# Redesigning a minibinder against a Kineosporiaceae condensation domain protein

The target was a condensation domain-containing protein from Kineosporiaceae.

Target sequence: MGSESLPLWSVTLTVAGEAVDVCEVRAALDRLLAQHPFLSSVRYSATRAELRYWDEARDVDDAAAMALRLWPEHRVSAGLPAWSVAGLEVVDRATVEHRAQATGRHRRGLSARRPRTLDLIGDIAPW

Starting binder: MSRNTLRMWVEYLEDSDDPDYPDGVFYAEYENENGSTFTFVLRLKNGEYKIEIKYESESGEESEFDFESILNLFLEFFEEFLDFLEEYRKR

Co-folded model of the target and the binder:
Amino acid sequence: MGSESLPLWSVTLTVAGEAVDVCEVRAALDRLLAQHPFLSSVRYSATRAELRYWDEARDVDDAAAMALRLWPEHRVSAGLPAWSVAGLEVVDRATVEHRAQATGRHRRGLSARRPRTLDLIGDIAPW
Amino acid sequence: MSRNTLRMWVEYLEDSDDPDYPDGVFYAEYENENGSTFTFVLRLKNGEYKIEIKYESESGEESEFDFESILNLFLEFFEEFLDFLEEYRKR
Repeated sequence: MGSESLPLWSVTLTVAGEAVDVCEVRAALDRLLAQHPFLSSVRYSATRAELRYWDEARDVDDAAAMALRLWPEHRVSAGLPAWSVAGLEVVDRATVEHRAQATGRHRRGLSARRPRTLDLIGDIAPW
Repeated sequence: MSRNTLRMWVEYLEDSDDPDYPDGVFYAEYENENGSTFTFVLRLKNGEYKIEIKYESESGEESEFDFESILNLFLEFFEEFLDFLEEYRKR
């Protein structure tokens, strides 16, 4: 019997900290993207970065745990600033697709928790 | 059609919704398929903090949370948050 297919989760990880030269941030994010081609979008400023990617995981908890466990390792290997996790959102594919179809800002009460990011894949760009 | 959603969010240097704890807030919120939510809220004031744990049920159902998994995720995120807190206290 072959391997089982796992659900897809949209993961958004936000990191933040002391201001760093934006060019230095961009160079580190370019290295991160080269190391991890599954990143679907990256936005950044001098004080924060937002990383989005799809992950295959058994459930939402596994996807969240993987994001938290891998960030310190990826930060060091890519030479990113000593920023810390400031936010994490994990959303199943059906919800992501529903939000994209609605295109509205009507969000369930959970969005009042100040999600920083929008739902669609984008290019690397300043915040 | 409810789906599992997890949000964890830190507002330590921008806004606070509690004037007694103006220095920041950390949220961890888990929503199960029935719309019930479990929320951990950590609020900051001058190097002190308080922890609130909130449970809200849309249907009165009680046992649908995987509390062990939520606790484990909280402990990992809390470790990252403690690094923020230590840096903040040095200011």

All structures and outcomes here were computed rather than measured in an assay.

## Variant 1

Mutating the binder's Arg7 to Pro, Tyr12 to His, Glu14 to Tyr and Glu29 to Asp was predicted to impair recognition of the target. Neither this variant nor the starting baseline docked convincingly, so contacts offered no explanation. Position 7 lay in the first strand, where proline would remove a backbone hydrogen-bond donor.

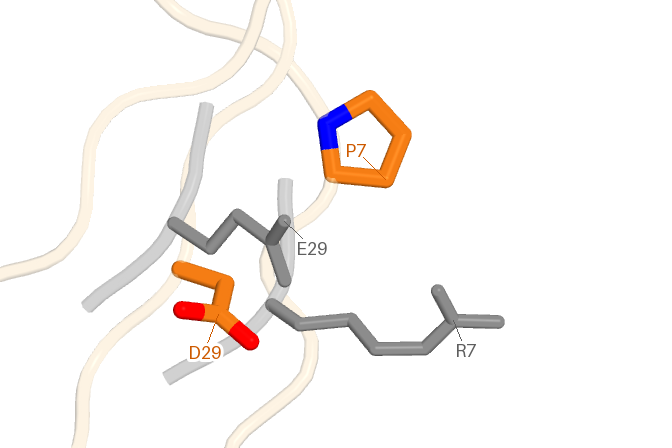
Arg7 to Pro and Glu29 to Asp, with old side chains gray, new ones orange and no target residue (otherwise blue) near enough to draw. Throughout, dashed lines are the polar contacts of just the one model drawn; the discussion ignores those that don't recur across predictions.

## Variant 2

The binder with Arg3 to Glu, Met8 to Ala and Glu11 to Tyr underperformed the baseline in the prediction. These mutations reversed a charge in the N-terminal loop and altered two first-strand side chains, but the placement remained too uncertain to interpret.

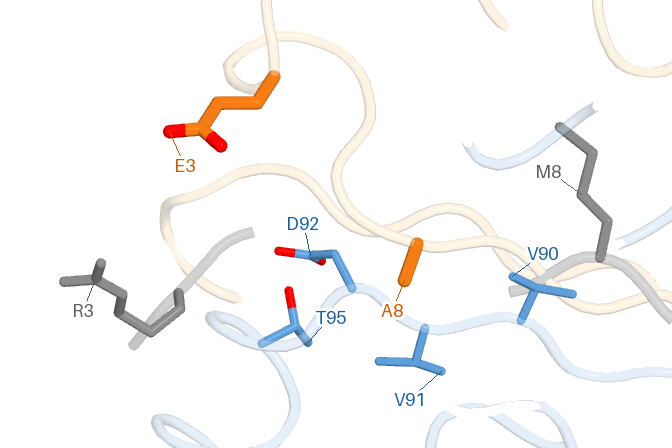
Met8 to Ala and Arg3 to Glu, with target Val90, Val91, Asp92 and Thr95.

## Variant 3

For Tyr30 to Lys with Phe77 to Asp, the computed verdict was an impaired binder. Again there was no reliable pose. Charges replaced aromatic rings in the second strand and the helix, possibly at the expense of hydrophobic packing.

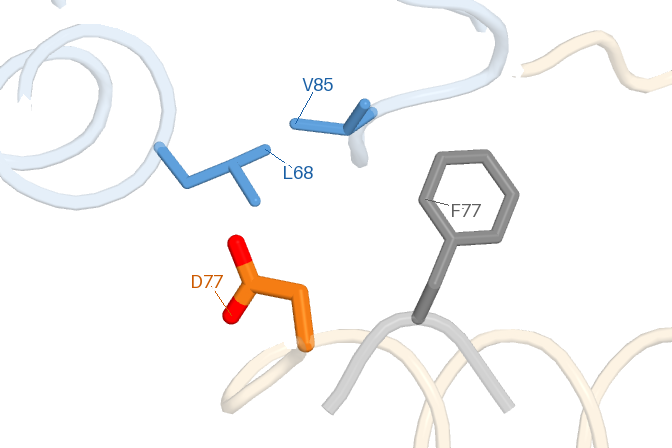
Phe77 to Asp, with target Leu68 and Val85.

## Variant 4

With Glu14 to Tyr and Phe77 to Gln, the modelled binding seemed weaker than the baseline's. A neutral polar residue at helix position 77, paired with an aromatic one in a loop, still gave no trustworthy contacts to account for the result.

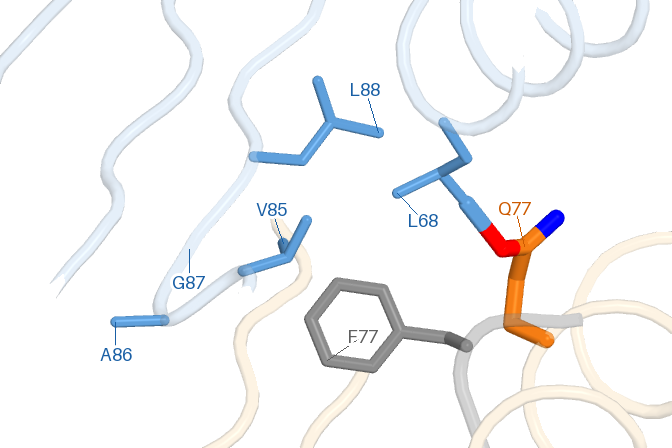
Phe77 to Gln, with target Leu68 and Val85 through Leu88.

## Variant 5

The variant with Thr5 to Val, Glu14 to His and Glu29 to Thr was predicted to bind far more strongly, and became the baseline. A credible pose emerged, with Val5 in the binder's first strand resting against target Val91. His14 and Thr29 made no consistent target contact.

Swapping threonine's hydroxyl for a methyl keeps the branched shape that strands favor while offering a better hydrophobic partner. That made Val5 a plausible contributor, though it was not tested alone.

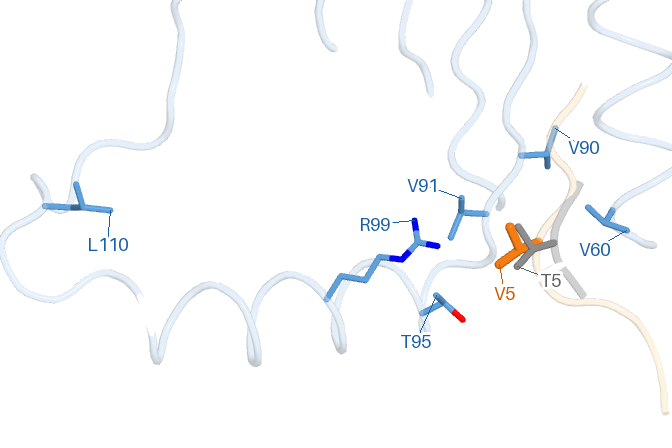
Thr5 to Val, with target Val60, Val90, Val91 and Thr95.

## Variant 6

Combining Leu6 to Ile, Glu80 to Gln, Phe84 to Tyr and Tyr88 to Arg enhanced predicted recognition, and all four were carried forward. Ile6 retained its predecessor's backbone hydrogen bond to target Val90 and added packing against target Val60.

The other three lay along the binder's helix. Where Glu80 had made no lasting contact, Gln80 hydrogen-bonded to the backbone of target Leu68 and met Pro72 and Val85. Tyr84 lay against target Ala82 and Ser84, whereas phenylalanine had only grazed Ser84. Arg88 formed a salt bridge to target Glu18, which tyrosine had not engaged. The gain may have been shared across this broader interface.

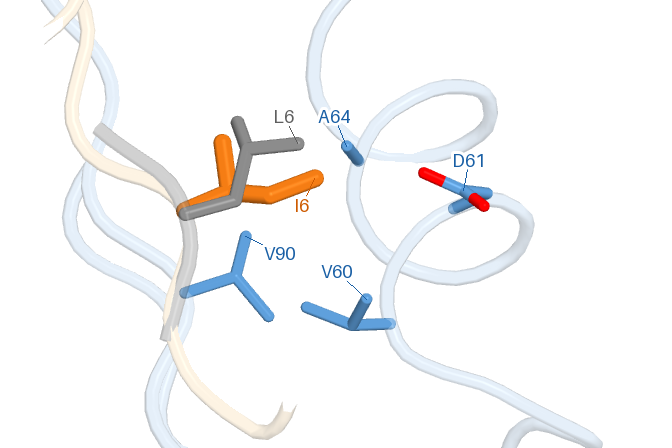
Leu6 to Ile, with target Val60, Asp61, Ala64 and Val90.

## Variant 7

The binder with Asn4 to Arg and His14 to Glu outbound the baseline in the model and replaced it. Arg4 kept asparagine's packing and backbone hydrogen bond with target Asp92, while position 14, restored to its starting residue, still made no regular contact. A positive charge near Asp92 might have helped, but the contacts did not explain the gain.

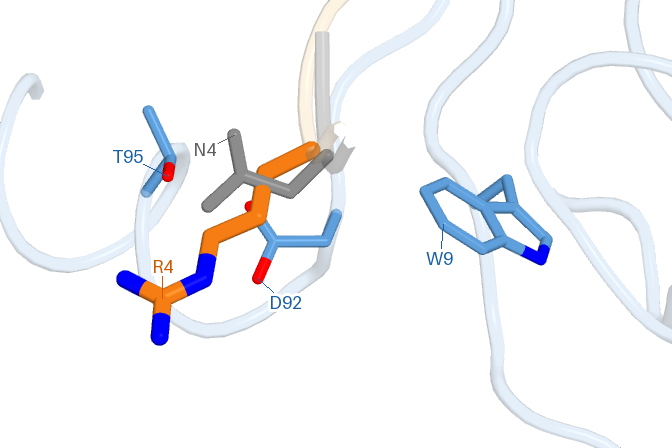
Asn4 to Arg, with target Trp9, Asp92 and Thr95.

## Variant 8

Arg3 to Ser with Tyr55 to Pro was judged a severely impaired binder in the computation. Arg3 had packed against target Val60 and formed a salt bridge with Asp61, and serine did neither. The binder shifted, losing its Ser69 hydrogen bond to target Asp61 as well. Position 55 was not a steady contact before or after, but proline in the fourth strand could have disturbed the binder's own sheet.

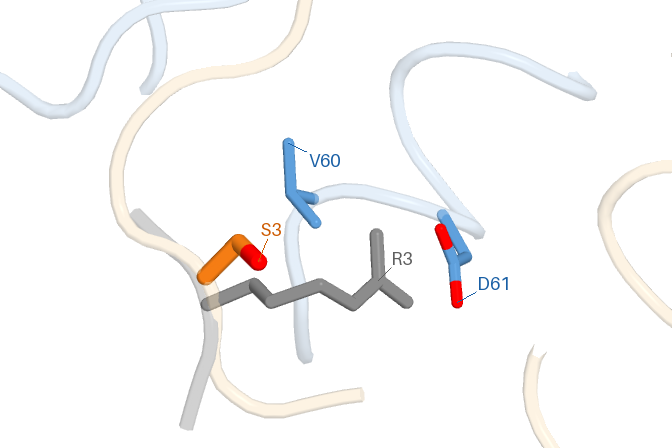
Arg3 to Ser, with target Val60 and Asp61.

## Variant 9

With Arg3 to Gln, Arg7 to Asp, Trp9 to Lys and Leu73 to Phe, predicted binding appeared much weaker than the baseline's. Gln3 lost arginine's contacts, and Asp7 put a negative charge beside target Glu89, formerly Arg7's salt-bridge partner, although it found target Arg99 instead. Lys9 lay against target Glu89, and Phe73 against Asp61 and Ala64, where the old residues had touched the target only lightly.

The binder moved, with Ile6 replacing Arg4 as the backbone partner of target Asp92. This suggested that the strand pairing had slipped out of register.

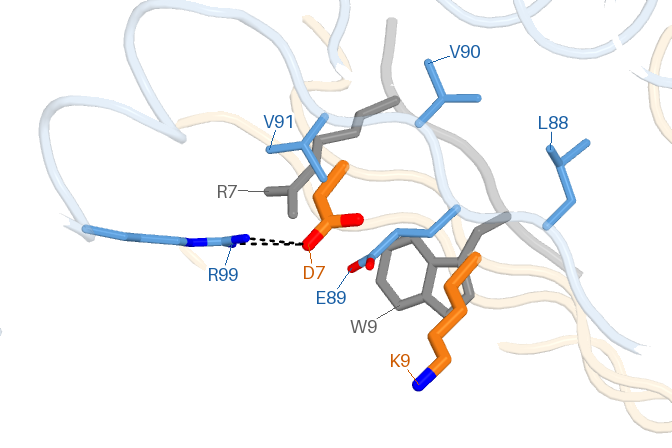
Arg7 to Asp and Trp9 to Lys, with target Leu88 through Val91 and Arg99.

## Variant 10

The variant with Arg7 to Leu, Val10 to Thr, Leu73 to Val and Phe81 to Met was expected to bind far less strongly. No dependable pose survived. Leucine could not reproduce Arg7's salt bridge to target Glu89, and threonine added polarity where Val10 had packed and backbone-bonded with target Ala86. Leu73 and Phe81 had only brushed the target, but replacing them may have loosened the binder's helix packing.

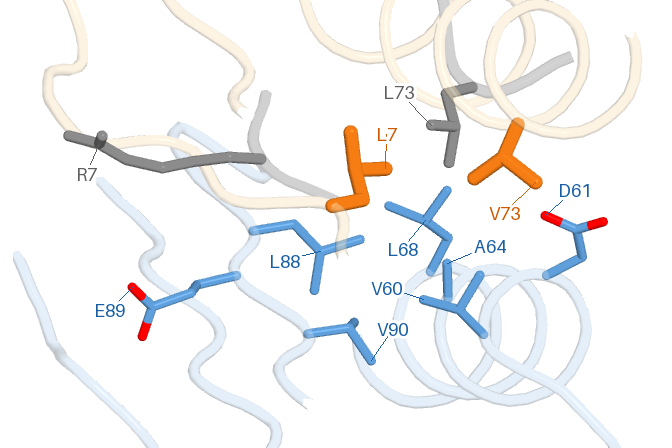
Arg7 to Leu and Leu73 to Val, with target Ala64, Leu68, Leu88 and Glu89.

## Variant 11

According to the model, Phe77 to Lys, Glu87 to Leu and Arg88 to Pro greatly impaired recognition. The binder no longer docked reliably. Phe77 had covered target Leu68, Val85, Gly87 and Leu88, a nonpolar patch poorly suited to a charge. The other mutations removed the side chains that formed salt bridges with target Arg75 and Glu18, respectively, and proline may also have disrupted the helix.

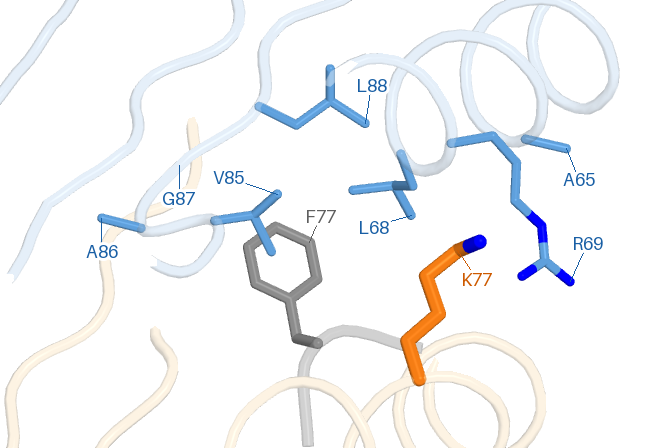
Phe77 to Lys, with target Leu68, Val85, Gly87 and Leu88.

## Variant 12

The binder with Met8 to Glu, Val10 to Asn, Tyr84 to Met and Arg91 to Ile fell far short of the baseline in predicted binding. Its placement became uncertain. Met8 and Val10 had made backbone bonds to target Leu88 and Ala86, and polar replacements probably suited that hydrophobic strand poorly. Methionine also lacked the ring and hydroxyl with which Tyr84 had engaged target Gly17, Glu18 and Ala82 through Ser84. Isoleucine could not maintain Arg91's salt bridge to target Glu18.

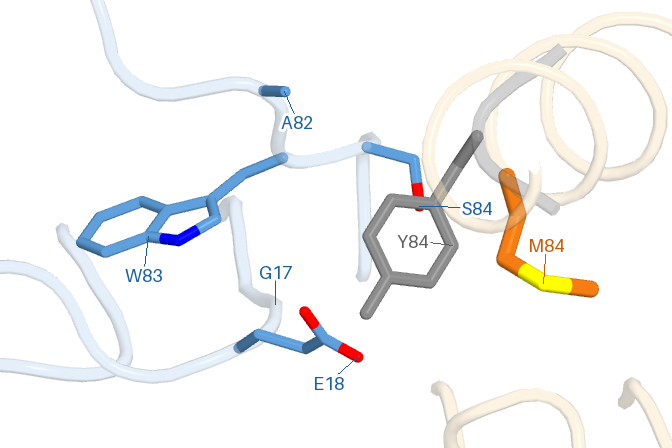
Tyr84 to Met, with target Gly17, Glu18, Ala82, Trp83 and Ser84.

## Variant 13

For Arg3 to Ser, Ser69 to Lys, Leu75 to Tyr and Phe77 to Met, the computed verdict was an improved binder, which became the baseline. Ser3 gave up the salt bridge to target Asp61. Lys69, however, traded serine's hydrogen bond to Asp61 for packing against it and salt bridges to target Asp59 and Asp62, a natural match for this acidic cluster.

Met77 kept contact with target Leu68 and Val85, though no longer with Gly87 or Leu88. Position 75 remained without a steady contact. The binder's Val5, Ile6 and Met8 gained packing on target Thr95, Val90 and Leu88, respectively, while Arg7 lost its salt bridge. Ser3 was tolerated here, hinting that Pro55 had been the problem in variant 8, although Lys69 may have compensated.

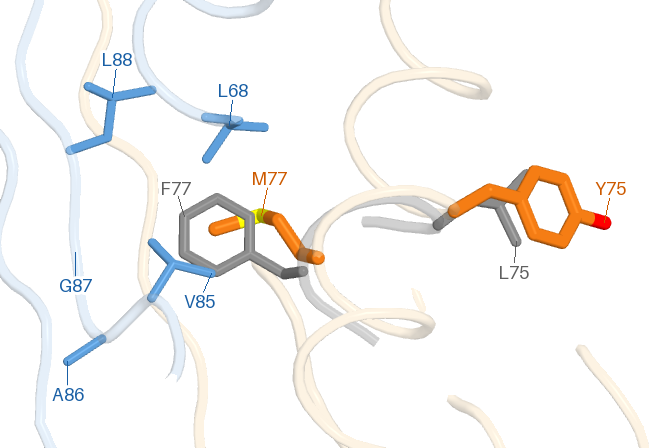
Phe77 to Met and Leu75 to Tyr, with target Leu68 and Val85 through Leu88.

## Variant 14

With Leu13 to Asp and Met77 to Phe, modelled binding looked far weaker than the baseline's. Phe77 kept methionine's partners and added target Ala86, but the binder's Val5 lost target Thr95, Ile6 lost packing on Val90, and Tyr30 lost its hydrogen bond to Asp61. Earlier baselines had accommodated Phe77, so Asp13 may have harmed the first strand despite making no steady target contact. The two effects were not separated.

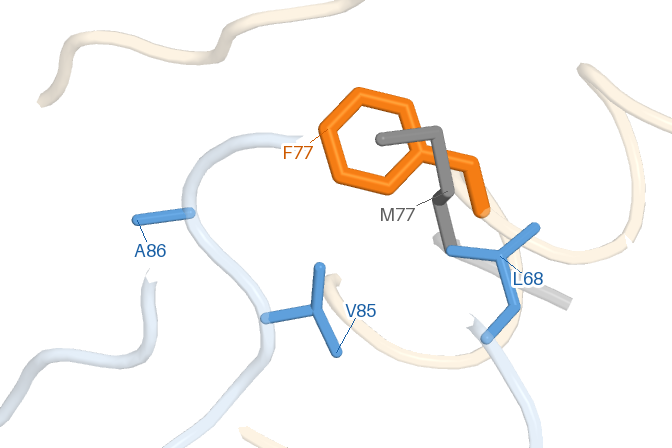
Met77 to Phe, with target Leu68, Val85 and Ala86.

## Variant 15

The variant with Arg4 to Asn, Val5 to Asp, Arg7 to Met and Ile70 to Ser was predicted to bind much less strongly. Asn4 lost arginine's bonds to target Asp92 and Thr95, Asp5 left target Val91 and Thr95, and Met7 moved from target Glu89 to Val91 and Arg99. Ser70 hydrogen-bonded to target Asp61, which isoleucine had merely grazed.

Ile6 switched its backbone partner from target Val90 to Asp92, another apparent slip in register. Since Asn4 had previously supported the pairing, the charge at position 5 was a likelier cause.

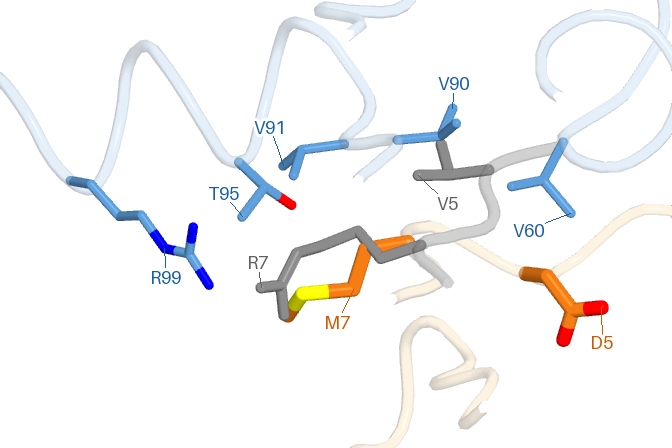
Arg7 to Met and Val5 to Asp, with target Val60, Val90, Val91, Thr95 and Arg99.

## Variant 16

Val5 to Tyr with Leu73 to Tyr sharply impaired predicted recognition. Tyr5 kept target Val91 but exchanged Thr95 for Glu89. Leu73 had fitted against target Ala64, Ala65 and Leu68; tyrosine lost Ala65 and hydrogen-bonded to Asp61, while the binder's Tyr30 lost its hold on that aspartate. The larger rings may have crowded sites suited to aliphatic residues, outweighing the new polar contacts.

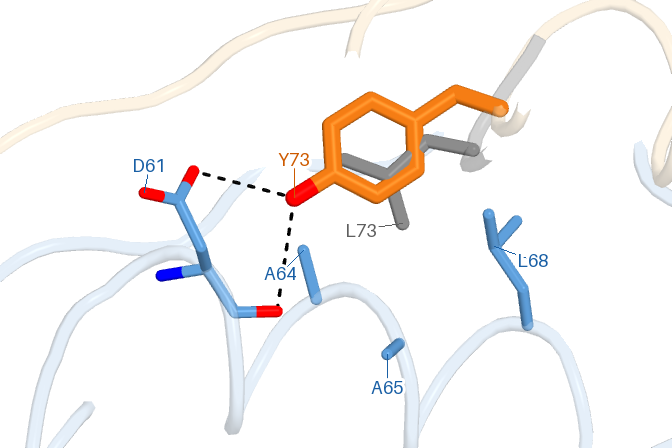
Leu73 to Tyr, with target Asp61, Ala64, Ala65 and Leu68.

## What the predictions favor

The best design was variant 13, which had a confidently modelled interface and ranked far above the start.

Final binder: MSSRVIRMWVEYLEDSDDPDYPDGVFYATYENENGSTFTFVLRLKNGEYKIEIKYESESGEESEFDFEKILNLFYEMFEQFLDYLEERRKR

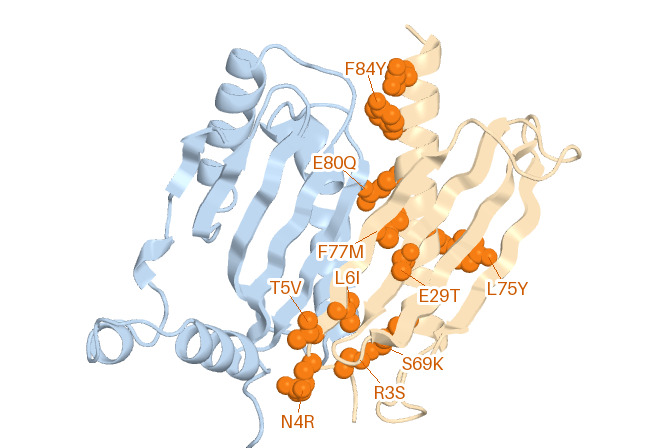
The final complex, with the target pale blue, the binder pale orange and side chains that differ from the start as orange spheres.

The predictions favored pairing with the target's strand, through backbone bonds from binder positions 4, 6, 8 and 10 to target Asp92, Val90, Leu88 and Ala86. Nonpolar side chains suited this edge: Val5, Ile6, Met8 and Val10, accompanied by Arg4 and Arg7 near target Asp92 and Glu89.

On the binder's helix, Leu73 and Met77 covered the hydrophobic patch around target Leu68. Gln80 supplied hydrogen bonds to the backbone of target Leu68 and Val85, and Tyr84 to that of Glu18. The target's acidic cluster at Asp59, Asp61 and Asp62 was met by the positive Lys69 and a hydrogen bond from Tyr30.

Since every variant combined mutations, the cautions are inferences. The predictions argued against proline in strands or the helix, new acidic residues in the first strand, charged or polar residues at position 77, and bulky aromatics at positions 5 and 73.